Substitutions in a minibinder against CheD

The target was the probable chemoreceptor glutamine deamidase CheD, from Gammaproteobacteria.

Target sequence: MFRSGSSSAGYLPGAKIMTTLSDLVVQPGEWYFGQAPARISTLLGSCVAVTVWHPILRCGGLCHYLLPNRPTSADALTVPNARYGVDALELLRCEMIGQAPLSEYHISCFGGAVMFSGNQKVGESNAELAHKWLRLHSITPKQEVLGGNKGRKIKMDLATGGIHMEVLDLEWSQGAGI

Starting binder sequence: KKKKKKKSEEDIEIMVKRLIKLKKLLERIEKSGGFSEEARAALQQMIVKLYFKIIEQFGISSEELKKFLRR

The predicted pose of the binder on its target:
Amino acid sequence: MFRSGSSSAGYLPGAKIMTTLSDLVVQPGEWYFGQAPARISTLLGSCVAVTVWHPILRCGGLCHYLLPNRPTSADALTVPNARYGVDALELLRCEMIGQAPLSEYHISCFGGAVMFSGNQKVGESNAELAHKWLRLHSITPKQEVLGGNKGRKIKMDLATGGIHMEVLDLEWSQGAGI
Amino acid sequence: KKKKKKKSEEDIEIMVKRLIKLKKLLERIEKSGGFSEEARAALQQMIVKLYFKIIEQFGISSEELKKFLRR
């Protein structure tokens, strides 16, 4: 049994009511997997969140990754790091299969926007990883809101599986004097 | 009273200046080519977080915030 800063493995009789967070913010490089009730939110620009929810077990969560792959100059230690999508998705998948087969989860993906001009396309690379991961595991997502040029805020309710998305309607184009 | 109104506008301007400063930092980092993808992605996320914070904390629209950004 393993976990990454979540409460999924730490509950005791009655303690999950007192130790279960009702409102949790997942930052870049963080992830959560646990039981209802919980409300989880995250803010996305070029980052991607993958949400997972089991409709019968009422368990799930999300990860929020910043880049698809570890840098080539990463240290030799093989400790997973959820800032990288390959690690974040594997950590989340391991928690999922510990409770139920992947096919029983409702899975959605959000983010991967390209909001700022420049030559780097981090948002596209993050979205491409999510697509690749979905194909690898033969997952048909419930929602797939990837790409574009707008930021997003999502809130997930583990009691219902409801996902609410607020769009950052910001045009950052800075034409001469506008 | 009027002190509340003035303080609220000063707080918005302070946070918008931070937002502009972060955007300019991102532009410099992208031009330098010496910083990692991770640093750029993290800075982009900070900008998004600050933008939502301004909208939520002060109850303004995206259009109102754009006016501050153009100043």

Every structure and effect reported here was computed by a prediction model, and none was measured.

1. The first mutant, F52I, was less likely to bind than the starting design, by the model. Phe52, in the binder's second helix, had rested against the target's strand residues Leu43, Arg152, Lys153 and Leu168. The mutant could not be placed with confidence, so we can only infer that a branched side chain was a poor substitute for the flat ring.

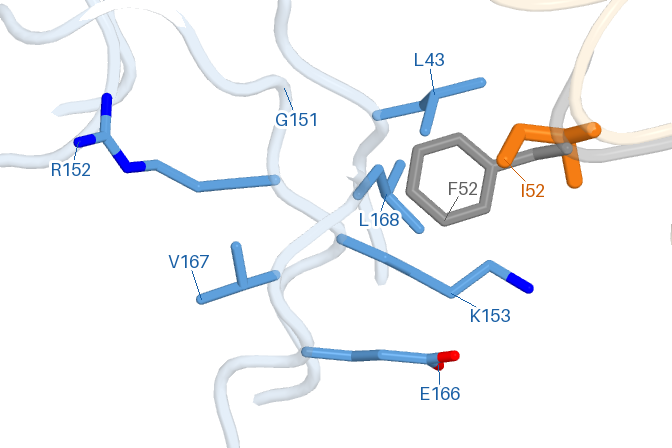
F52I near target Leu43, Arg152, Lys153 and Leu168, with the old side chain gray, the new one orange and target residues blue. In every panel, a dashed line is a polar contact in that particular model; a bond that most other predictions lack is treated as absent in the text.

2. L19M/A41F also lowered the predicted likelihood of binding. In the first helix, Met19 kept the contact with target Trp172 and added Leu170. In the second, Phe41 reached beyond target Leu66 to Pro28 and Cys47, while binder Glu38 lost its contact with Leu67 and its hydrogen bond to Tyr84. The bulky ring may have disturbed its neighbor, but either substitution could have been responsible.

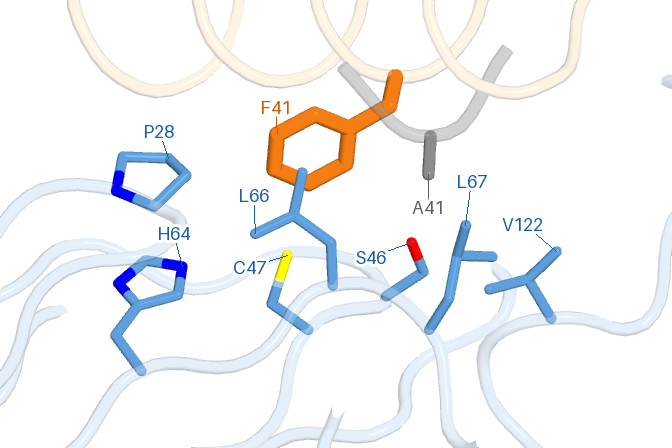
A41F near target Pro28, Cys47, Leu66 and Leu67.

3. With E37V, the model saw essentially no change. Glu37, in the second helix, had leaned on target Leu67, whereas valine only grazed Leu67, Gln120 and Val122. That contact apparently mattered little, and the starting design remained the best design so far.

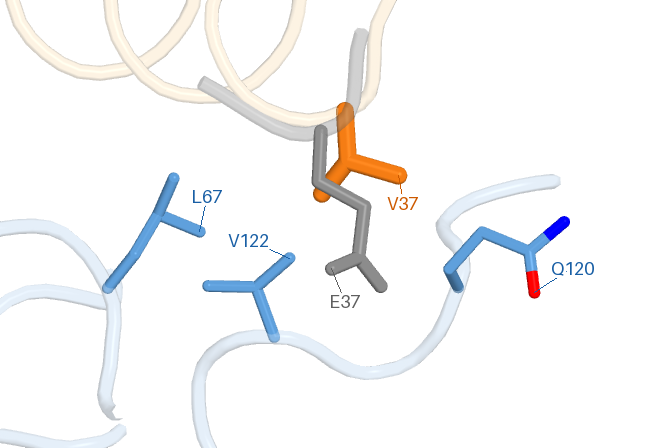
E37V near target Leu67, Gln120 and Val122.

4. R70G left the predicted chance of binding about where it was, and was not kept. Neither arginine nor glycine made a lasting target contact from this end of the third helix, so there was probably little to lose.

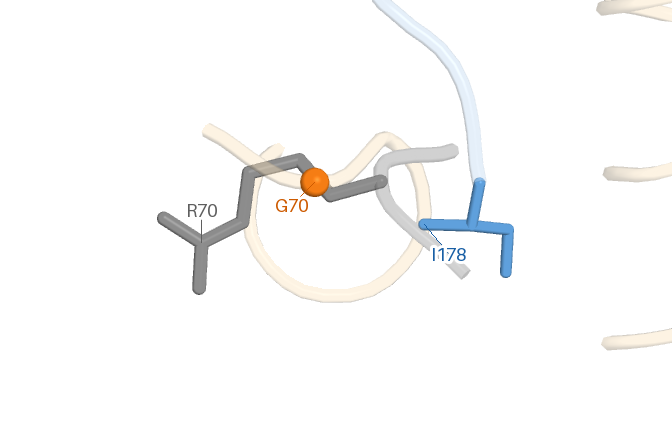
R70G near target Ile178.

5. The model rated I47L more likely to bind. Ile47, in the second helix, had touched target Phe116 and Trp172, and leucine retained only Phe116. Elsewhere, binder Glu27 and Glu30 settled against Phe116 and Glu37 against Val122, although Lys66 left Glu171. Moving the side chain's branch point may have let the helices seat better on the Phe116 loop. This became the best design so far.

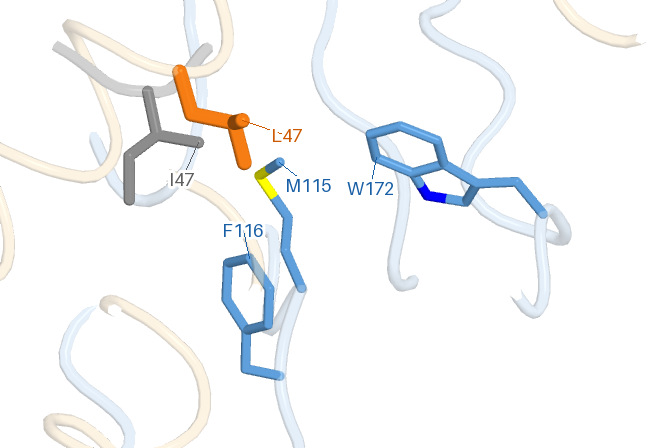
I47L near target Met115, Phe116 and Trp172.

6. Q44D raised the predicted likelihood of binding again and was carried forward. Gln44, in the second helix, had lain against target Gly45, Ser46, Met115 and Phe116, with a hydrogen bond to the Ser46 backbone. Aspartate kept that bond and added bonds to the Ser46 side chain and Asn119. Binder Glu30 also gained a hydrogen bond to Ser117, while Arg40 lost one to Gln120. A short carboxylate seemed well suited to bridging these polar loops.

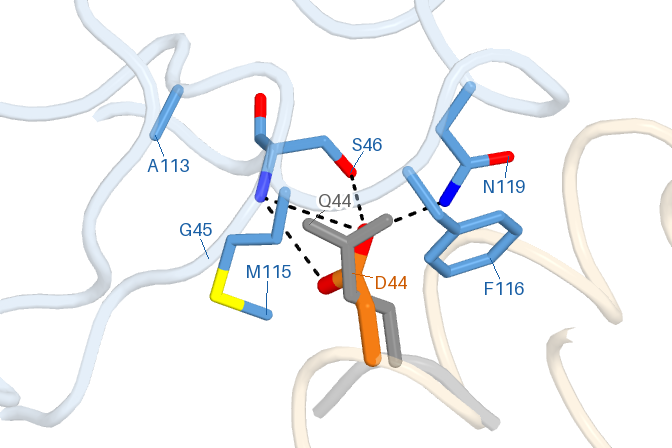
Q44D near target Gly45, Ser46, Phe116 and Asn119.

7. D44H/E63Y was far less likely to bind than the best design so far, by the model. His44 touched target Phe116 and Asn119 but made none of the aspartate's hydrogen bonds, and binder Glu30 and Arg40 lost their bonds to Ser117 and Gly118. In the third helix, Tyr63 removed a negative charge near target Asp169 but found no stable partner. The broken polar network was the likelier cause, though neither substitution was tested alone.

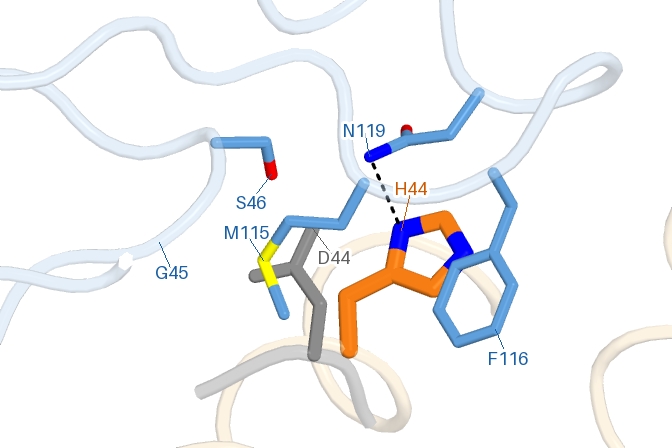
D44H near target Ser46, Phe116 and Asn119.

8. K23L/K66N came out more likely to bind in the model. In the first helix, Lys23 had touched only target Trp172, while leucine also reached Phe116 and Leu170, a fitting environment for a nonpolar side chain. In the third helix, Asn66 traded lysine's salt bridge with target Asp169 for hydrogen bonds to the backbone of Asp169 and Glu171. Binder Ile20, Lys24 and Glu27 also gathered around Trp172. The credit could not be divided, and both substitutions entered the best design so far.

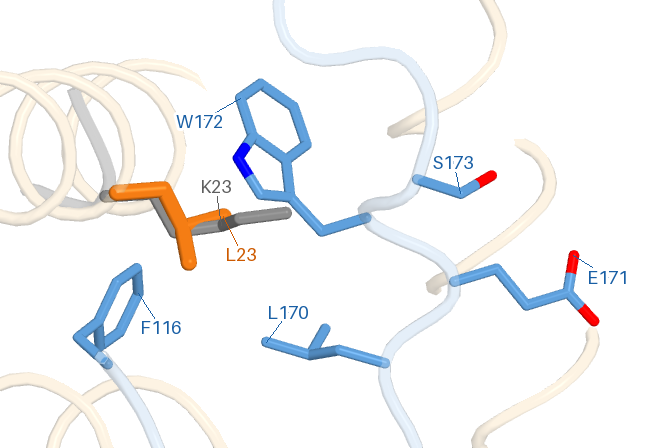
K23L near target Phe116, Leu170 and Trp172.

9. For E30L/Y51F, the predicted chance of binding fell. Leu30, in the first helix, touched target Phe116 but gave up glutamate's hydrogen bonds to Ser117. Phe51, in the second, stayed against target Leu168 and Leu170 but lost tyrosine's bond to the Asp169 backbone. Both substitutions removed polar contacts, and this mutant alone could not show which mattered.

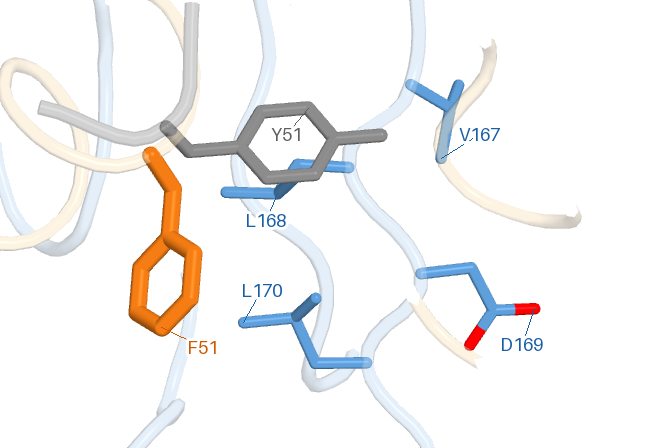
Y51F near target Leu168, Asp169 and Leu170.

10. K24R made no appreciable difference to predicted binding and was not kept. Arginine lay against target Trp172 from the first helix just as lysine had, consistent with one long, positive side chain standing in for another.

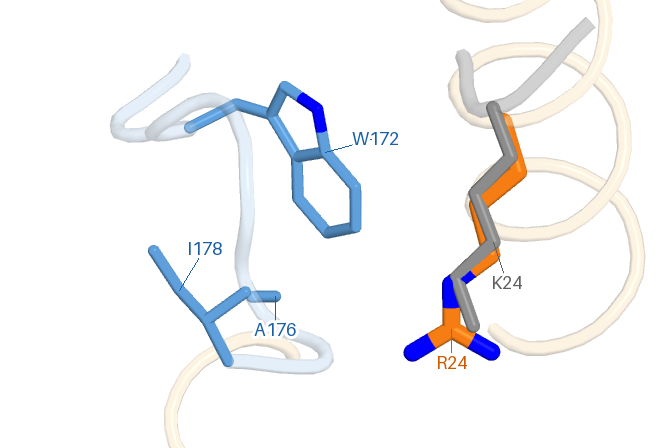
K24R near target Trp172, Ala176 and Ile178.

11. Y51F on its own was less likely to bind, by the model. The ring still met target Leu168 and Leu170, but without its hydroxyl it could not bond to the Asp169 backbone. Contacts from binder Leu26 to Phe116, Glu27 to Trp172 and Glu30 to Ser117 were also lost. The hydroxyl therefore appeared to help position the binder, and its removal could have accounted for the decline with E30L/Y51F.

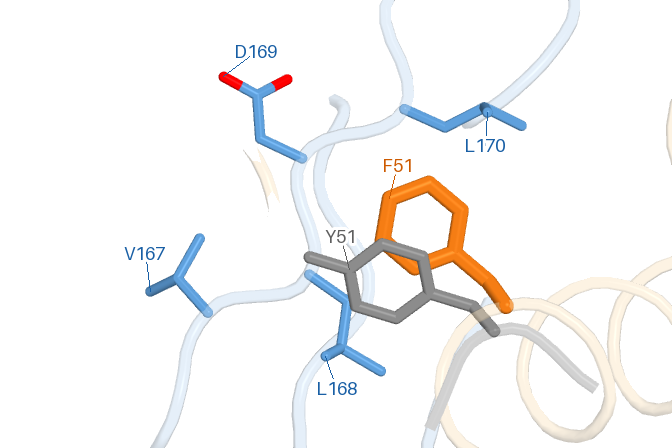
Y51F near target Val167, Leu168, Asp169 and Leu170.

12. The model found A42I about as likely to bind as the best design so far, which stayed in place. Ala42, in the second helix, had only brushed target Leu66. Isoleucine made fuller contact, but binder Ala41 lost its own contact with that leucine, so one nonpolar interaction may simply have replaced another.

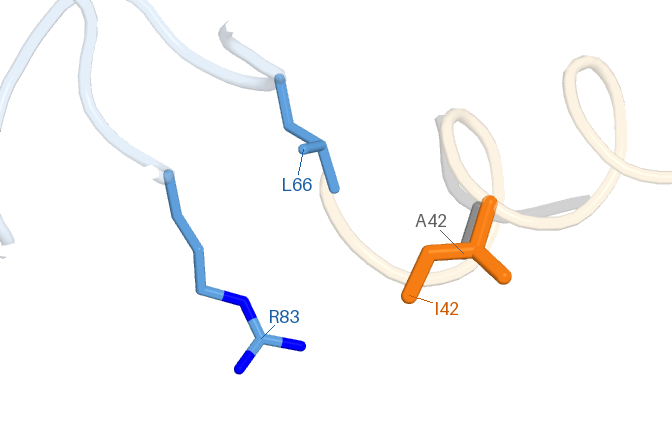
A42I near target Leu66 and Arg83.

13. E37R had little effect on the predicted likelihood of binding and was set aside. Binder Glu37 by now formed a salt bridge with target Lys121 and touched Val122. Arginine kept the Val122 contact but put a positive charge beside the lysine. Tolerance of this reversal suggested that the salt bridge contributed little.

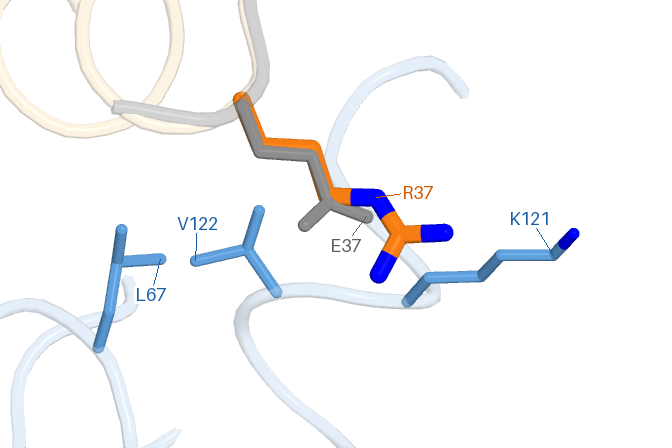
E37R near target Leu67, Lys121 and Val122.

14. Predicted binding also held steady with E30H, which was not adopted. Histidine gave up glutamate's hydrogen bonds to target Ser117 and instead lay along Phe116, Gly118 and Asn119. Those bonds thus seemed replaceable, at least by a side chain that still covered the loop.

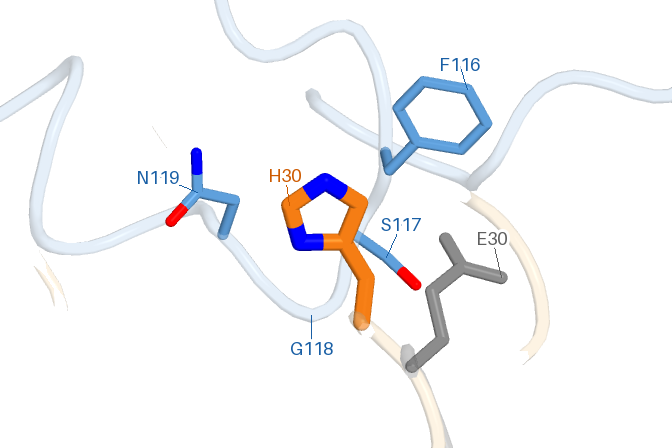
E30H near target Phe116, Ser117, Gly118 and Asn119.

15. A41S/Y51I made binding far less likely, by the model. Binder Ser41 stayed on target Leu66 and added a hydrogen bond to its backbone. Ile51 touched target Leu168, Leu170 and Trp172 but lost the bond to Asp169, and binder Ile20 and Lys24 came away from Trp172. Given the result with Y51F, removing both ring and hydroxyl was a plausible cause, although a cost from Ser41 could not be excluded.

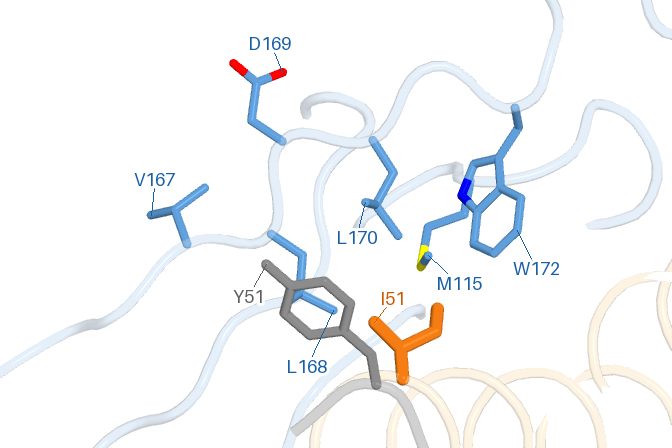
Y51I near target Leu168, Asp169, Leu170 and Trp172.

16. E37D was neutral in the model and was not retained. The shorter acid preserved the salt bridge with target Lys121 and the contact with Val122, and also touched Leu67. Together with valine and arginine, it marked binder position 37 as permissive.

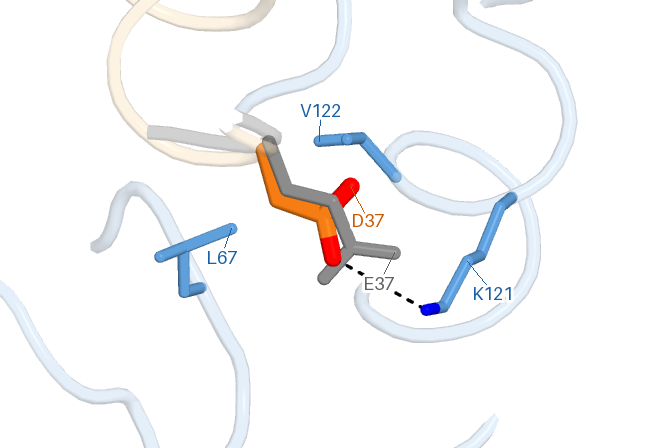
E37D near target Leu67, Lys121 and Val122.

17. With F52H, binding was predicted to be about as likely as before, and phenylalanine was kept. Histidine stayed against target Leu43, Lys153 and Leu168 and formed a hydrogen bond to Lys153, while binder Glu56 lost its salt bridge to that lysine. Isoleucine had fared worse here, albeit in the starting design, which suggested that a flat aromatic ring was the useful feature.

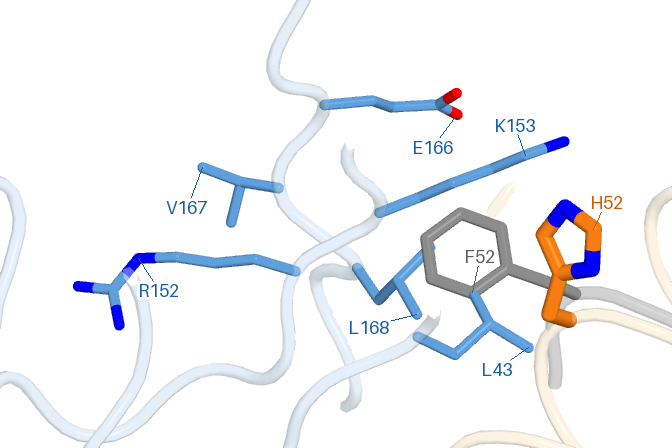
F52H near target Leu43, Arg152, Lys153 and Leu168.

The best design overall came from mutant 8 and carried K23L/Q44D/I47L/K66N. By the model, it was far more likely to bind than the starting design, and its interface was predicted with confidence.

Final binder sequence: KKKKKKKSEEDIEIMVKRLIKLLKLLERIEKSGGFSEEARAALDQMLVKLYFKIIEQFGISSEELNKFLRR

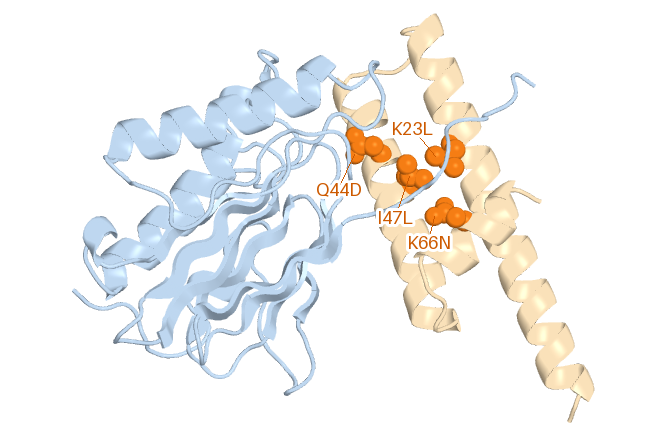
The whole final complex, with the target pale blue, the binder pale orange and the side chains that differ from the start as orange spheres.

The predictions favored a binder anchored by its second helix. That meant a short hydrogen-bond acceptor, Asp44, between target Ser46 and Asn119, and leucine at 47 against Met115 and Phe116. It also meant tyrosine at 51, bonded to the target's Asp169 backbone, and an aromatic ring at 52 over Leu43, Lys153 and Leu168. From the flanking helices, the model favored nonpolar Leu23 among target Phe116, Leu170 and Trp172, together with Asn66 bonded to the backbone of Asp169 and Glu171, though these were tested only as a pair.

Binder positions 24, 30, 37, 42 and 70 accepted single substitutions with no clear predicted gain or loss. The predictions argued against removing the hydroxyl at 51 or the ring at 52 and, less certainly because they came in double mutants, against histidine at 44 or phenylalanine at 41.